# A nanobody against the toxin CcdB

The surface of CcdB that this nanobody covered had two neighbouring parts: a loop in which acidic side chains alternated with leucines, and a largely hydrophobic patch formed by strands and a short helix. CcdB is a bacterial toxin that poisons DNA gyrase.

Target sequence: MAQFDIYKTDLELAPLLLEVQSNLLSGLDTKVVIPLIENKKSTPEQLARLHPIVNIEGTEYIIRTAELGAVPKSLLTNKVSNIEDQYRQKIIDALDFLILGF

Starting nanobody: QVQLQESGGGLVQSGGSLRLSCAASRNISSIDILGWYRQAPGNQRELVASILLTWFTTYVDSVKGRFTISRDIAENTVYLQMNSLNPEDTAVYYCKGSNRSGTGSPKYWGKGTQVTVSS

The predicted pose of the binder on its target:
């Protein structure tokens, strides 16, 4: 269980969750996550800096940064990937924009 | 085994409102994802709205702004508030619950409640 891990859920319209909680805080019972929704061409994303588009196993997803929330860590059981190597800075920039406005 | 039971359906005029309830036979705190689905005659059952825990909600585009899903853990109940109904919302509405525990998680379905919207 690590920061930038992607977990699969049964939440049909947002089937993936991205863990963004710092690894230094891995002992907490909750984790901050961001839902991902599939990027459908007929529903264009208007705030690409805030809600970046990422490719996970050949499918494009929108990271809905503004819809972050805390979940029990027991919910995070079906890890499918970690996207840090490709997307760390994009995700950090989105969080900085949400929280700090920079 | 959890049993889900829908109520609150009925006949309503276009522009009207209904509130659907889905009661569970036992504590649903271990079910993290709940949703409402609907099925019109001749169509496949389709998602309408879902809720993760008590806070993260999703809606299909056709109901955004008109429908609100919510959950009351203490009452073991999930709700669907349906406003500004139109005849295309006519369907049998089903409640669904699932665990988040991954592949092979049990799914729980209600028996359905009819919603009919007259023009």

Residues are numbered sequentially along each chain, without an antibody scheme. All structures and changes in binding were computed, and none was confirmed by experiment.

At the start, the binder's Ile33 and Leu52 lay against the target's Leu11, while its Leu47 and Thr58 met Leu13. Binder Lys107 formed a salt bridge with target Asp10, and binder Tyr37 hydrogen-bonded to Glu12. The binder's Leu53, Trp55 and Phe56 reached across the hydrophobic patch. Each mutant carried two substitutions and was compared with the working design, the best one found up to that point.

## The hydrophobic patch and the Leu11 loop

The first mutant combined D32L and F56E, and it was predicted to bind far more loosely than the starting design. In CDR1, Asp32 had touched the target's Leu75; in CDR2, Phe56 had sat among its Leu11, Ala14, Pro35 and Glu67. The mutant had no reliable pose, so its contacts were unknown. A carboxylate beside Glu67, in otherwise nonpolar surroundings, was a plausible cause.

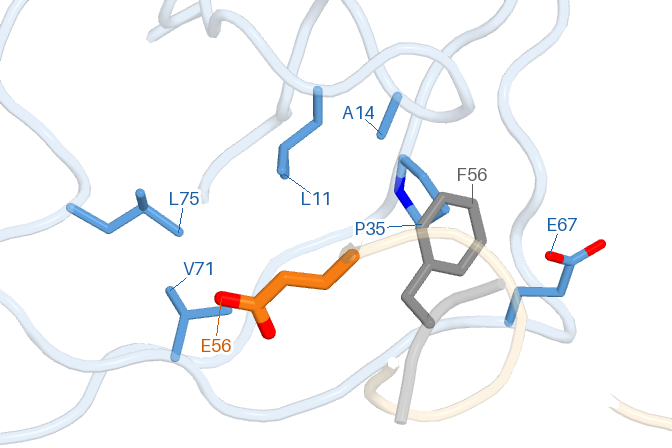
F56E near target Leu11, Ala14, Pro35 and Glu67, with the old side chain gray, the new one orange and target residues blue. The close-ups each come from a single predicted structure, whose polar contacts are dashed; the description keeps to bonds found in a majority of the models.

Relative to the working design, F56L with S98G weakened the predicted association. Ser98, in CDR3, had only grazed the target's Asp10, and again no dependable pose emerged. Leucine kept position 56 hydrophobic but may have filled the site less well than a flat ring.

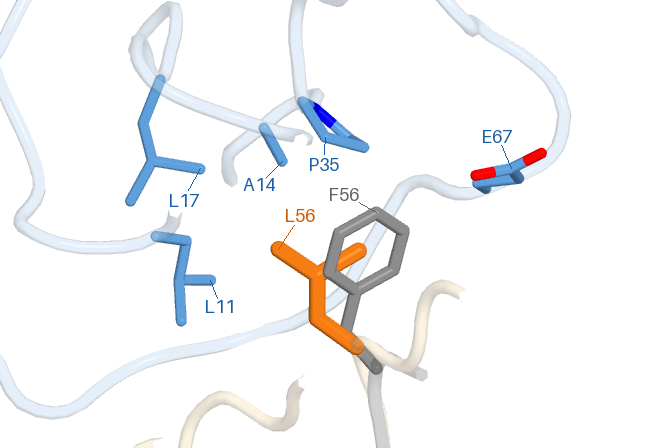
F56L near target Leu11, Ala14, Pro35 and Glu67.

For S50V with K107R, the modelled interface was much worse. Ser50, in CDR2, had brushed the target's Leu11, and Lys107, in CDR3, had paired with its Asp10. The mutant could not be placed confidently. Since arginine preserved the charge, the branched valine was the likelier suspect.

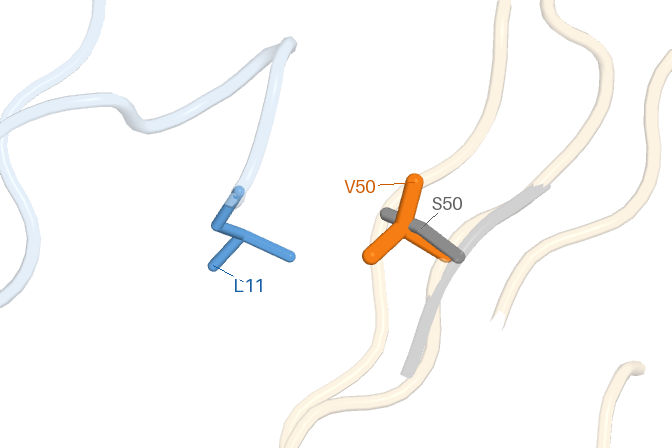
S50V near target Leu11, with the mutant laid onto the earlier design's pose.

Next came W55E with F56I, which was expected to hurt binding severely. Trp55 had covered the target's Leu68 and Gly69, so both neighbouring aromatic rings of CDR2 were removed at once. No clear pose remained, probably because a charged group and a smaller branched one could not replace those broad surfaces.

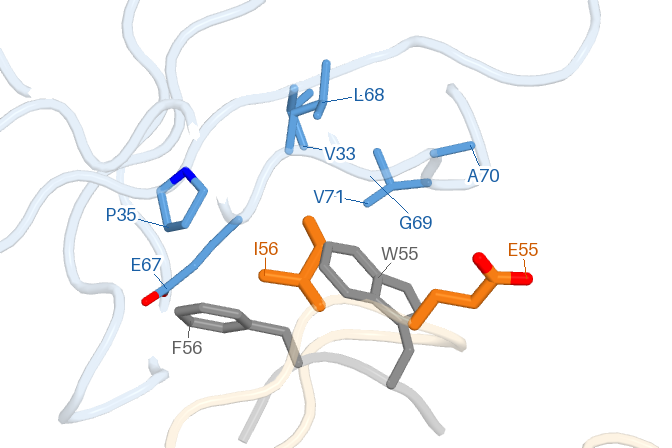
W55E and F56I near target Pro35, Glu67, Leu68 and Gly69.

The mutant carrying I33S and L52V was predicted to be a far looser binder. Both original side chains had pressed on the target's Leu11, and Ile33 had also touched Asp10. The new pose was uncertain, but shortening both plausibly left Leu11 poorly covered.

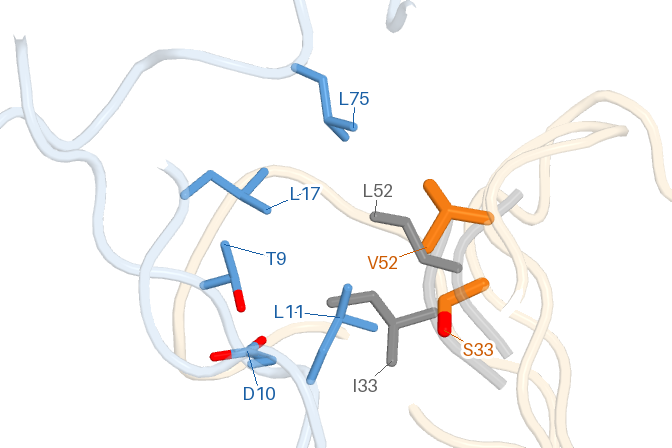
I33S and L52V near target Asp10 and Leu11.

## CDR3 and the surroundings of Asp10

Together, R100Y and K107R strengthened the predicted association. Arg100 had touched only the target's Leu75. Tyr100 packed against Lys8, Thr9, Leu17 and Leu75 of the target, hydrogen-bonded to the Lys8 backbone, and made a backbone-to-backbone bond with Asp10. Arg107 kept the salt bridge to Asp10. The new contacts pointed to tyrosine as the main contributor, although neither substitution was tested alone. This mutant became the working design.

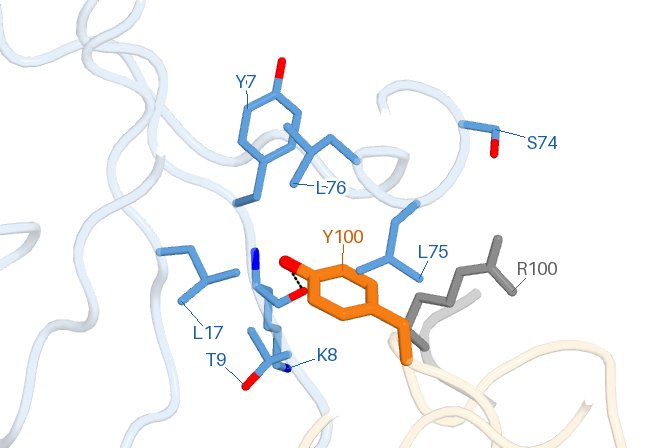
R100Y near target Lys8, Thr9, Leu17 and Leu75.

The computed interface for S50Y with L53M was far poorer. Ser50 had lain just within reach of the target's Leu11, and Leu53 had rested on its Val71. No trustworthy pose was found. Tyrosine may have crowded the interface, while flexible methionine may have fitted less snugly than leucine.

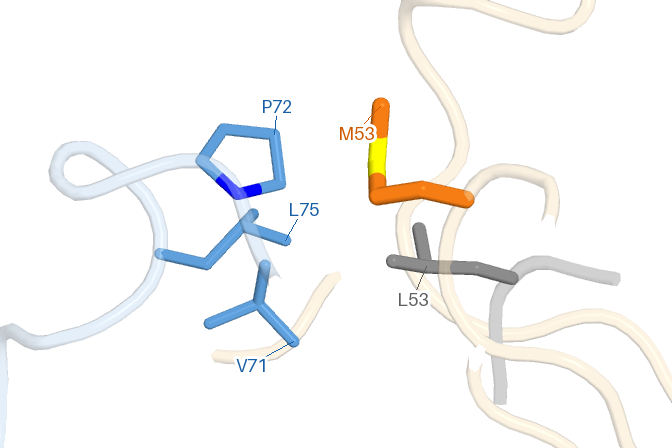
L53M near target Val71, Pro72 and Leu75.

The pairing of S98G and N99Y was predicted to damage binding badly. In the working design Ser98 hydrogen-bonded to the target's Asp10, which a glycine side chain could not do, and Tyr99 merely grazed Asp10 as Asn99 had. Binder Leu52 gained target Leu17, but Asp32 and Ile33 lost their holds on Leu75, Asp10 and Leu11. The disturbance apparently spread from CDR3 to CDR1.

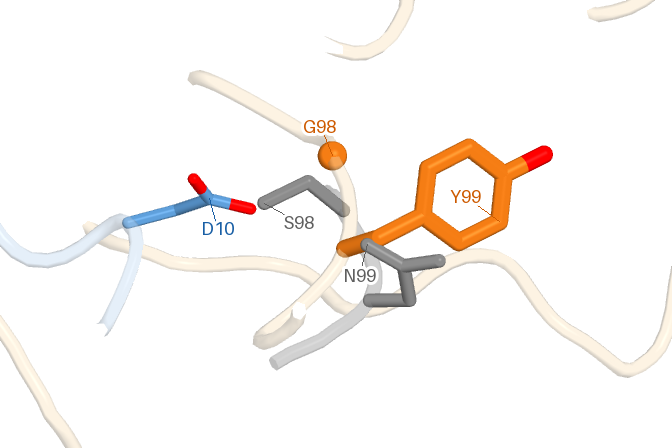
S98G and N99Y near target Asp10.

With S50G and N99F, the nanobody was modelled as a much looser binder. Ser50 and Asn99 had made only glancing contacts, with the target's Leu11 and Asp10 respectively, and the mutant had no settled pose. Those contacts explained little; both residues may instead have supported the binder's own shape.

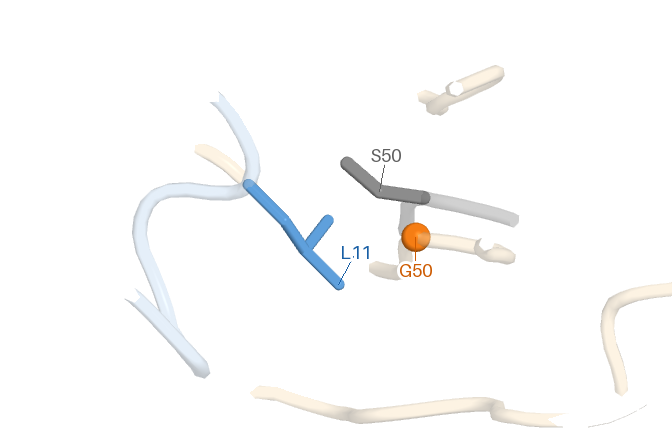
S50G near target Leu11.

K96N with Y100F weakened the predicted association. Phe100 still touched the target's Thr9 and Leu75, but lost Lys8, Leu17 and both hydrogen bonds. Asn96 gave up the faint contact of Lys96 with target Asp10, and the binder's Ser98 and Arg107 lost their bonds to that residue too. Removing a hydroxyl and a nearby positive charge seemed to loosen the whole network.

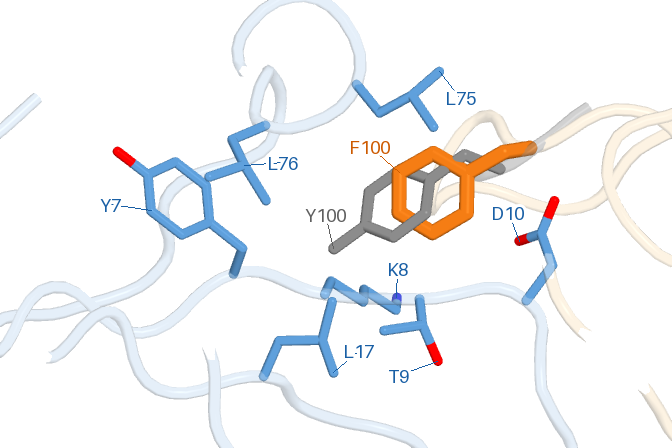
Y100F near target Lys8, Thr9, Asp10, Leu17 and Leu75.

## The rim of the interface

For S30I with S101T, the computed interface was worse. Position 30, in CDR1, made no lasting contact in either form. Ser101 had skimmed the target's Lys8, Asp10 and Asn78, whereas Thr101 skimmed Thr77. Such light contacts did not account for the decline.

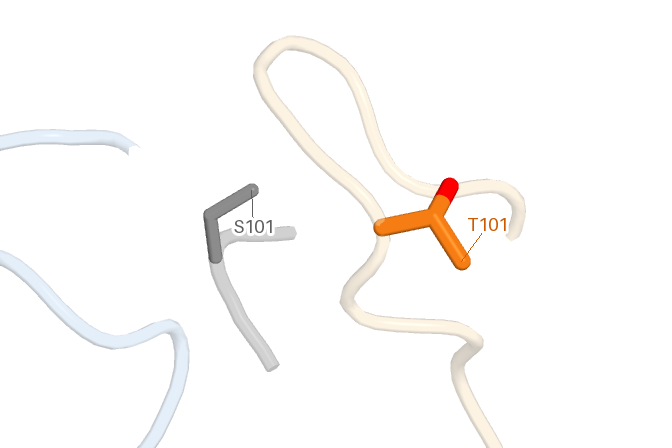
S101T, with the old binder laid onto the new pose and no target residue close enough to draw.

Then came N99Y with S101R, expected to hurt binding greatly. Both original residues had lightly touched the target's Asp10, and the mutant gave no convincing pose. Two bulky side chains flanking Tyr100 may have distorted CDR3, and arginine could also have been repelled by the target's Lys8.

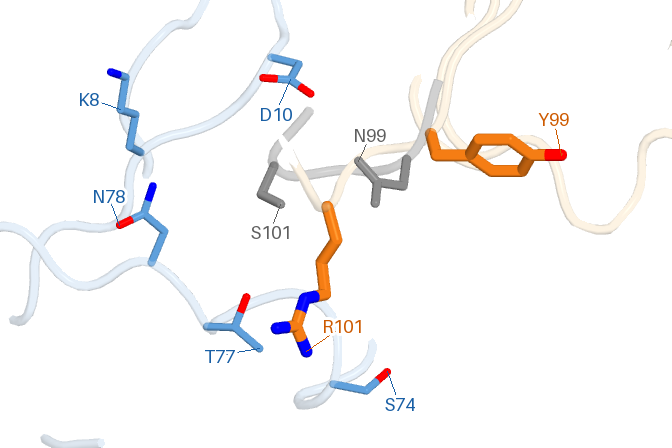
N99Y and S101R near target Lys8, Asp10 and Asn78.

The mutant with T54D and P106N was predicted to be a tighter binder. Neither position, one in CDR2 and one in CDR3, touched the target consistently before or after. However, the binder's Trp55 gained packing against target Val33 and Pro35. The effect was probably indirect, perhaps a change in how the loops sat. Both substitutions were carried forward.

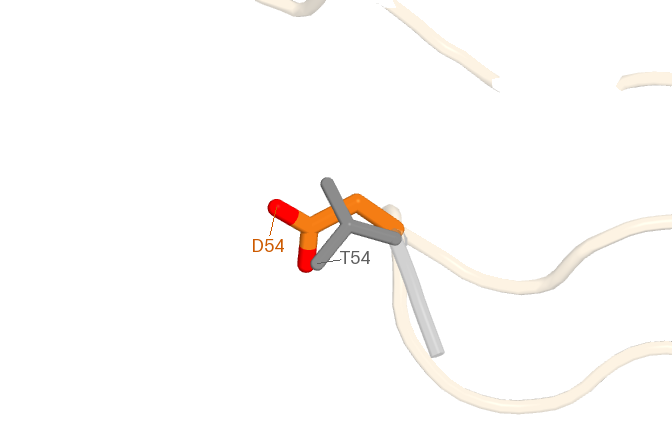
T54D, with no target residue close enough to draw.

Relative to this new working design, Y59N with S101T weakened the predicted association. Asn59, in CDR2, brushed the target's Leu13 just as Tyr59 had. Thr101 traded a scatter of faint contacts for firmer packing on target Asn78. The contacts offered no clear reason for the loss.

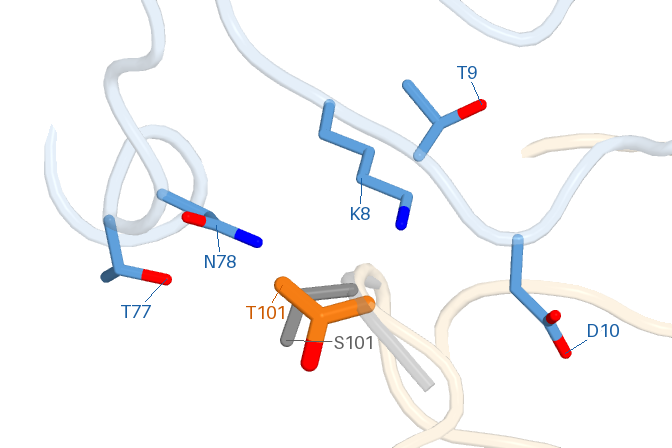
S101T near target Lys8, Thr9, Asp10, Thr77 and Asn78.

## Along the Asp10 loop and across to the helix

The modelled interface for I33L with T58S was far worse. Ile33 had packed against the target's Asp10 and Leu11, and Thr58 against its Leu13. The mutant's placement was unresolved. Both substitutions looked mild, but each removed a beta-branched side chain, suggesting that exact shape mattered along this loop.

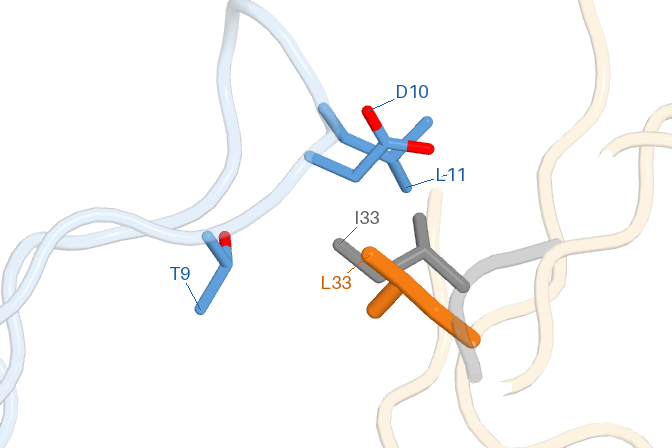
I33L near target Thr9, Asp10 and Leu11.

Combining S101T with S105V was predicted to help binding. Thr101 now grazed only the target's Ser74, and Val105 just reached Asp10, where Ser105 had made no regular contact. Elsewhere, binder Trp55 gave up target Pro35 but hydrogen-bonded to the Ala70 backbone, Leu53 exchanged Leu75 for Pro72, and Tyr37 took over packing on Glu12 from Leu47. Because S101T had twice appeared in weaker mutants, the gain plausibly came from Val105 or from the combination. This became the working design.

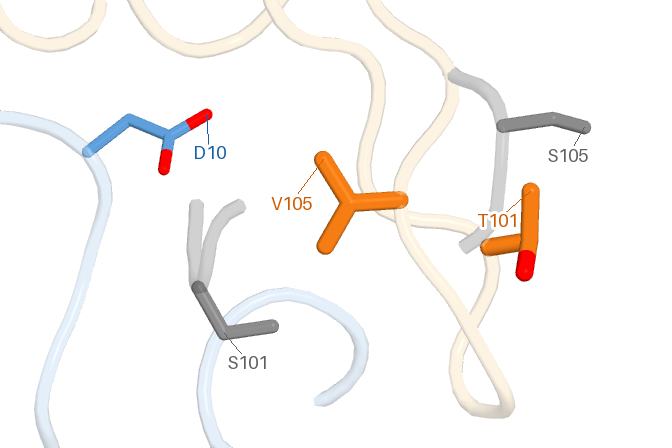
S101T and S105V near target Asp10, with the old binder laid onto the new pose.

The mutant bearing F56N and K96G was predicted to bind far more loosely. It gave up the ring seated between the target's Leu11, Ala14, Pro35 and Glu67, along with a positive charge near Asp10, and had no reliable pose. Small, polar asparagine probably left that site underfilled.

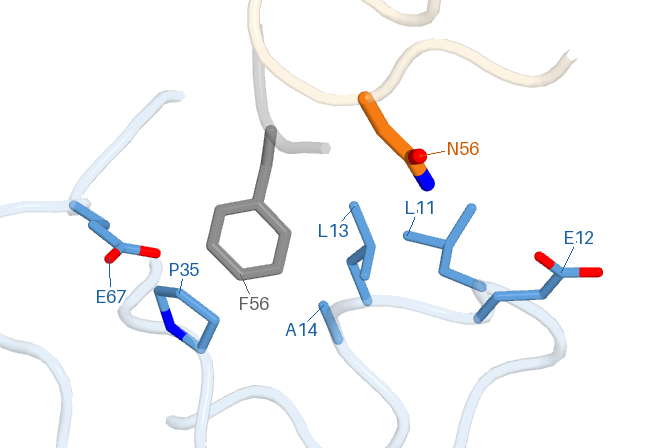
F56N near target Leu11, Ala14, Pro35 and Glu67.

L34V with G102D left the predicted association about the same. Position 34, in CDR1, stayed clear of the target. Asp102 lost the backbone hydrogen bond that Gly102 had made with target Ser74, while binder Leu52 gained Leu75. Either the changes balanced or that bond mattered little. The working design was retained.

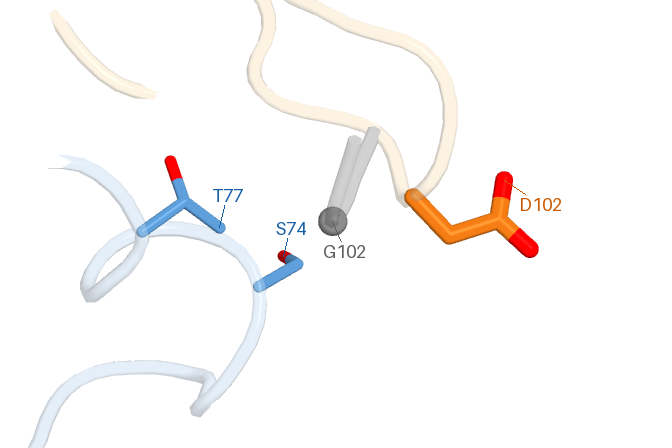
G102D near target Ser74 and Thr77.

For F56W with Y59F, the computed interface was much worse. Trp56 kept the target's Pro35 and Glu67 and reached Pro15 and Ile37, but left Leu11 and Ala14. Phe59 lost a faint contact with target Leu13. Binder Ser50 gained Leu11, but Leu52 moved from Leu11 to Leu75, Tyr37 lost its packing on Glu12, and Trp55 swapped its Ala70 bond for packing on Leu17. The larger ring probably pushed CDR2 out of position.

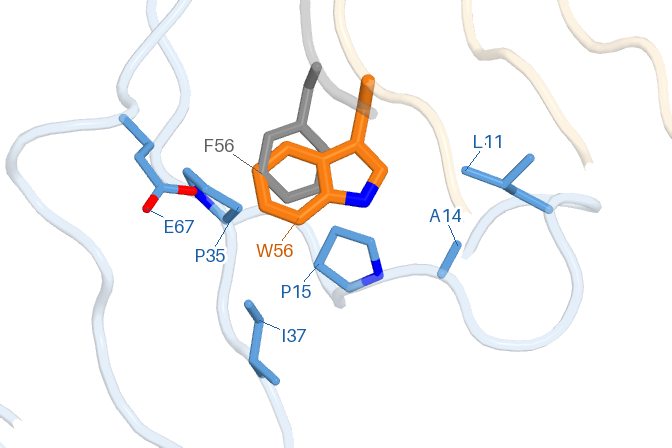
F56W near target Leu11, Ala14, Pro15, Pro35, Ile37 and Glu67.

## The whole interface

The best design overall was the one reached with S101T and S105V, which also carried T54D, R100Y, P106N and K107R. It was predicted to bind far better than the starting nanobody, with a confidently modelled interface.

Final nanobody: QVQLQESGGGLVQSGGSLRLSCAASRNISSIDILGWYRQAPGNQRELVASILLDWFTTYVDSVKGRFTISRDIAENTVYLQMNSLNPEDTAVYYCKGSNYTGTGVNRYWGKGTQVTVSS

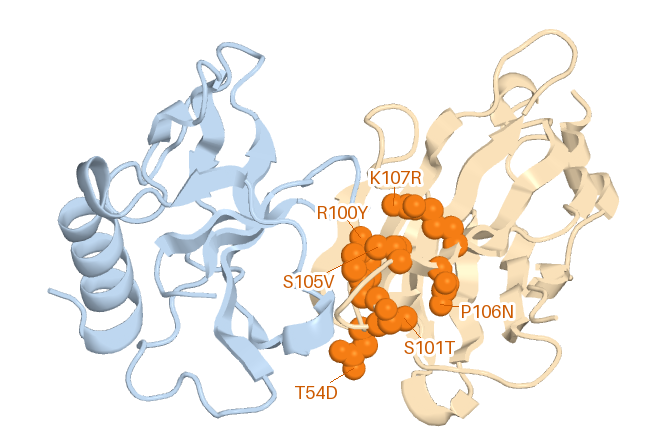
The final complex, with the target pale blue, the binder pale orange and side chains that differ from the start shown as orange spheres.

The predictions favored closely fitted hydrophobic side chains around the target's Leu11: isoleucine at binder position 33, leucine at 52 and phenylalanine at 56. Every mutant that replaced Phe56, with a smaller, larger or polar residue, fared worse, though each carried a second substitution. Beside these, binder Trp55 covered target Leu68 and Gly69 and bonded to Ala70, Leu53 met Val71 and Pro72, and Leu47 and Thr58 covered Leu13.

At the target's acidic residues, the predictions favored hydrogen-bond donors and positive charge: binder Ser98 and Arg107 for Asp10, and Tyr37 for Glu12. Position 100 appeared best served by tyrosine, which in the final model packed on target Thr9 and Leu75 and hydrogen-bonded with Asp10 and Ser74.

The changes to avoid, on these paired comparisons, were reshaping the side chains around target Leu11, replacing binder Ser50, putting an aromatic ring at position 99, and stripping polar partners from target Asp10. Peripheral binder positions such as 54, 105 and 106 appeared to offer more room for improving predicted binding.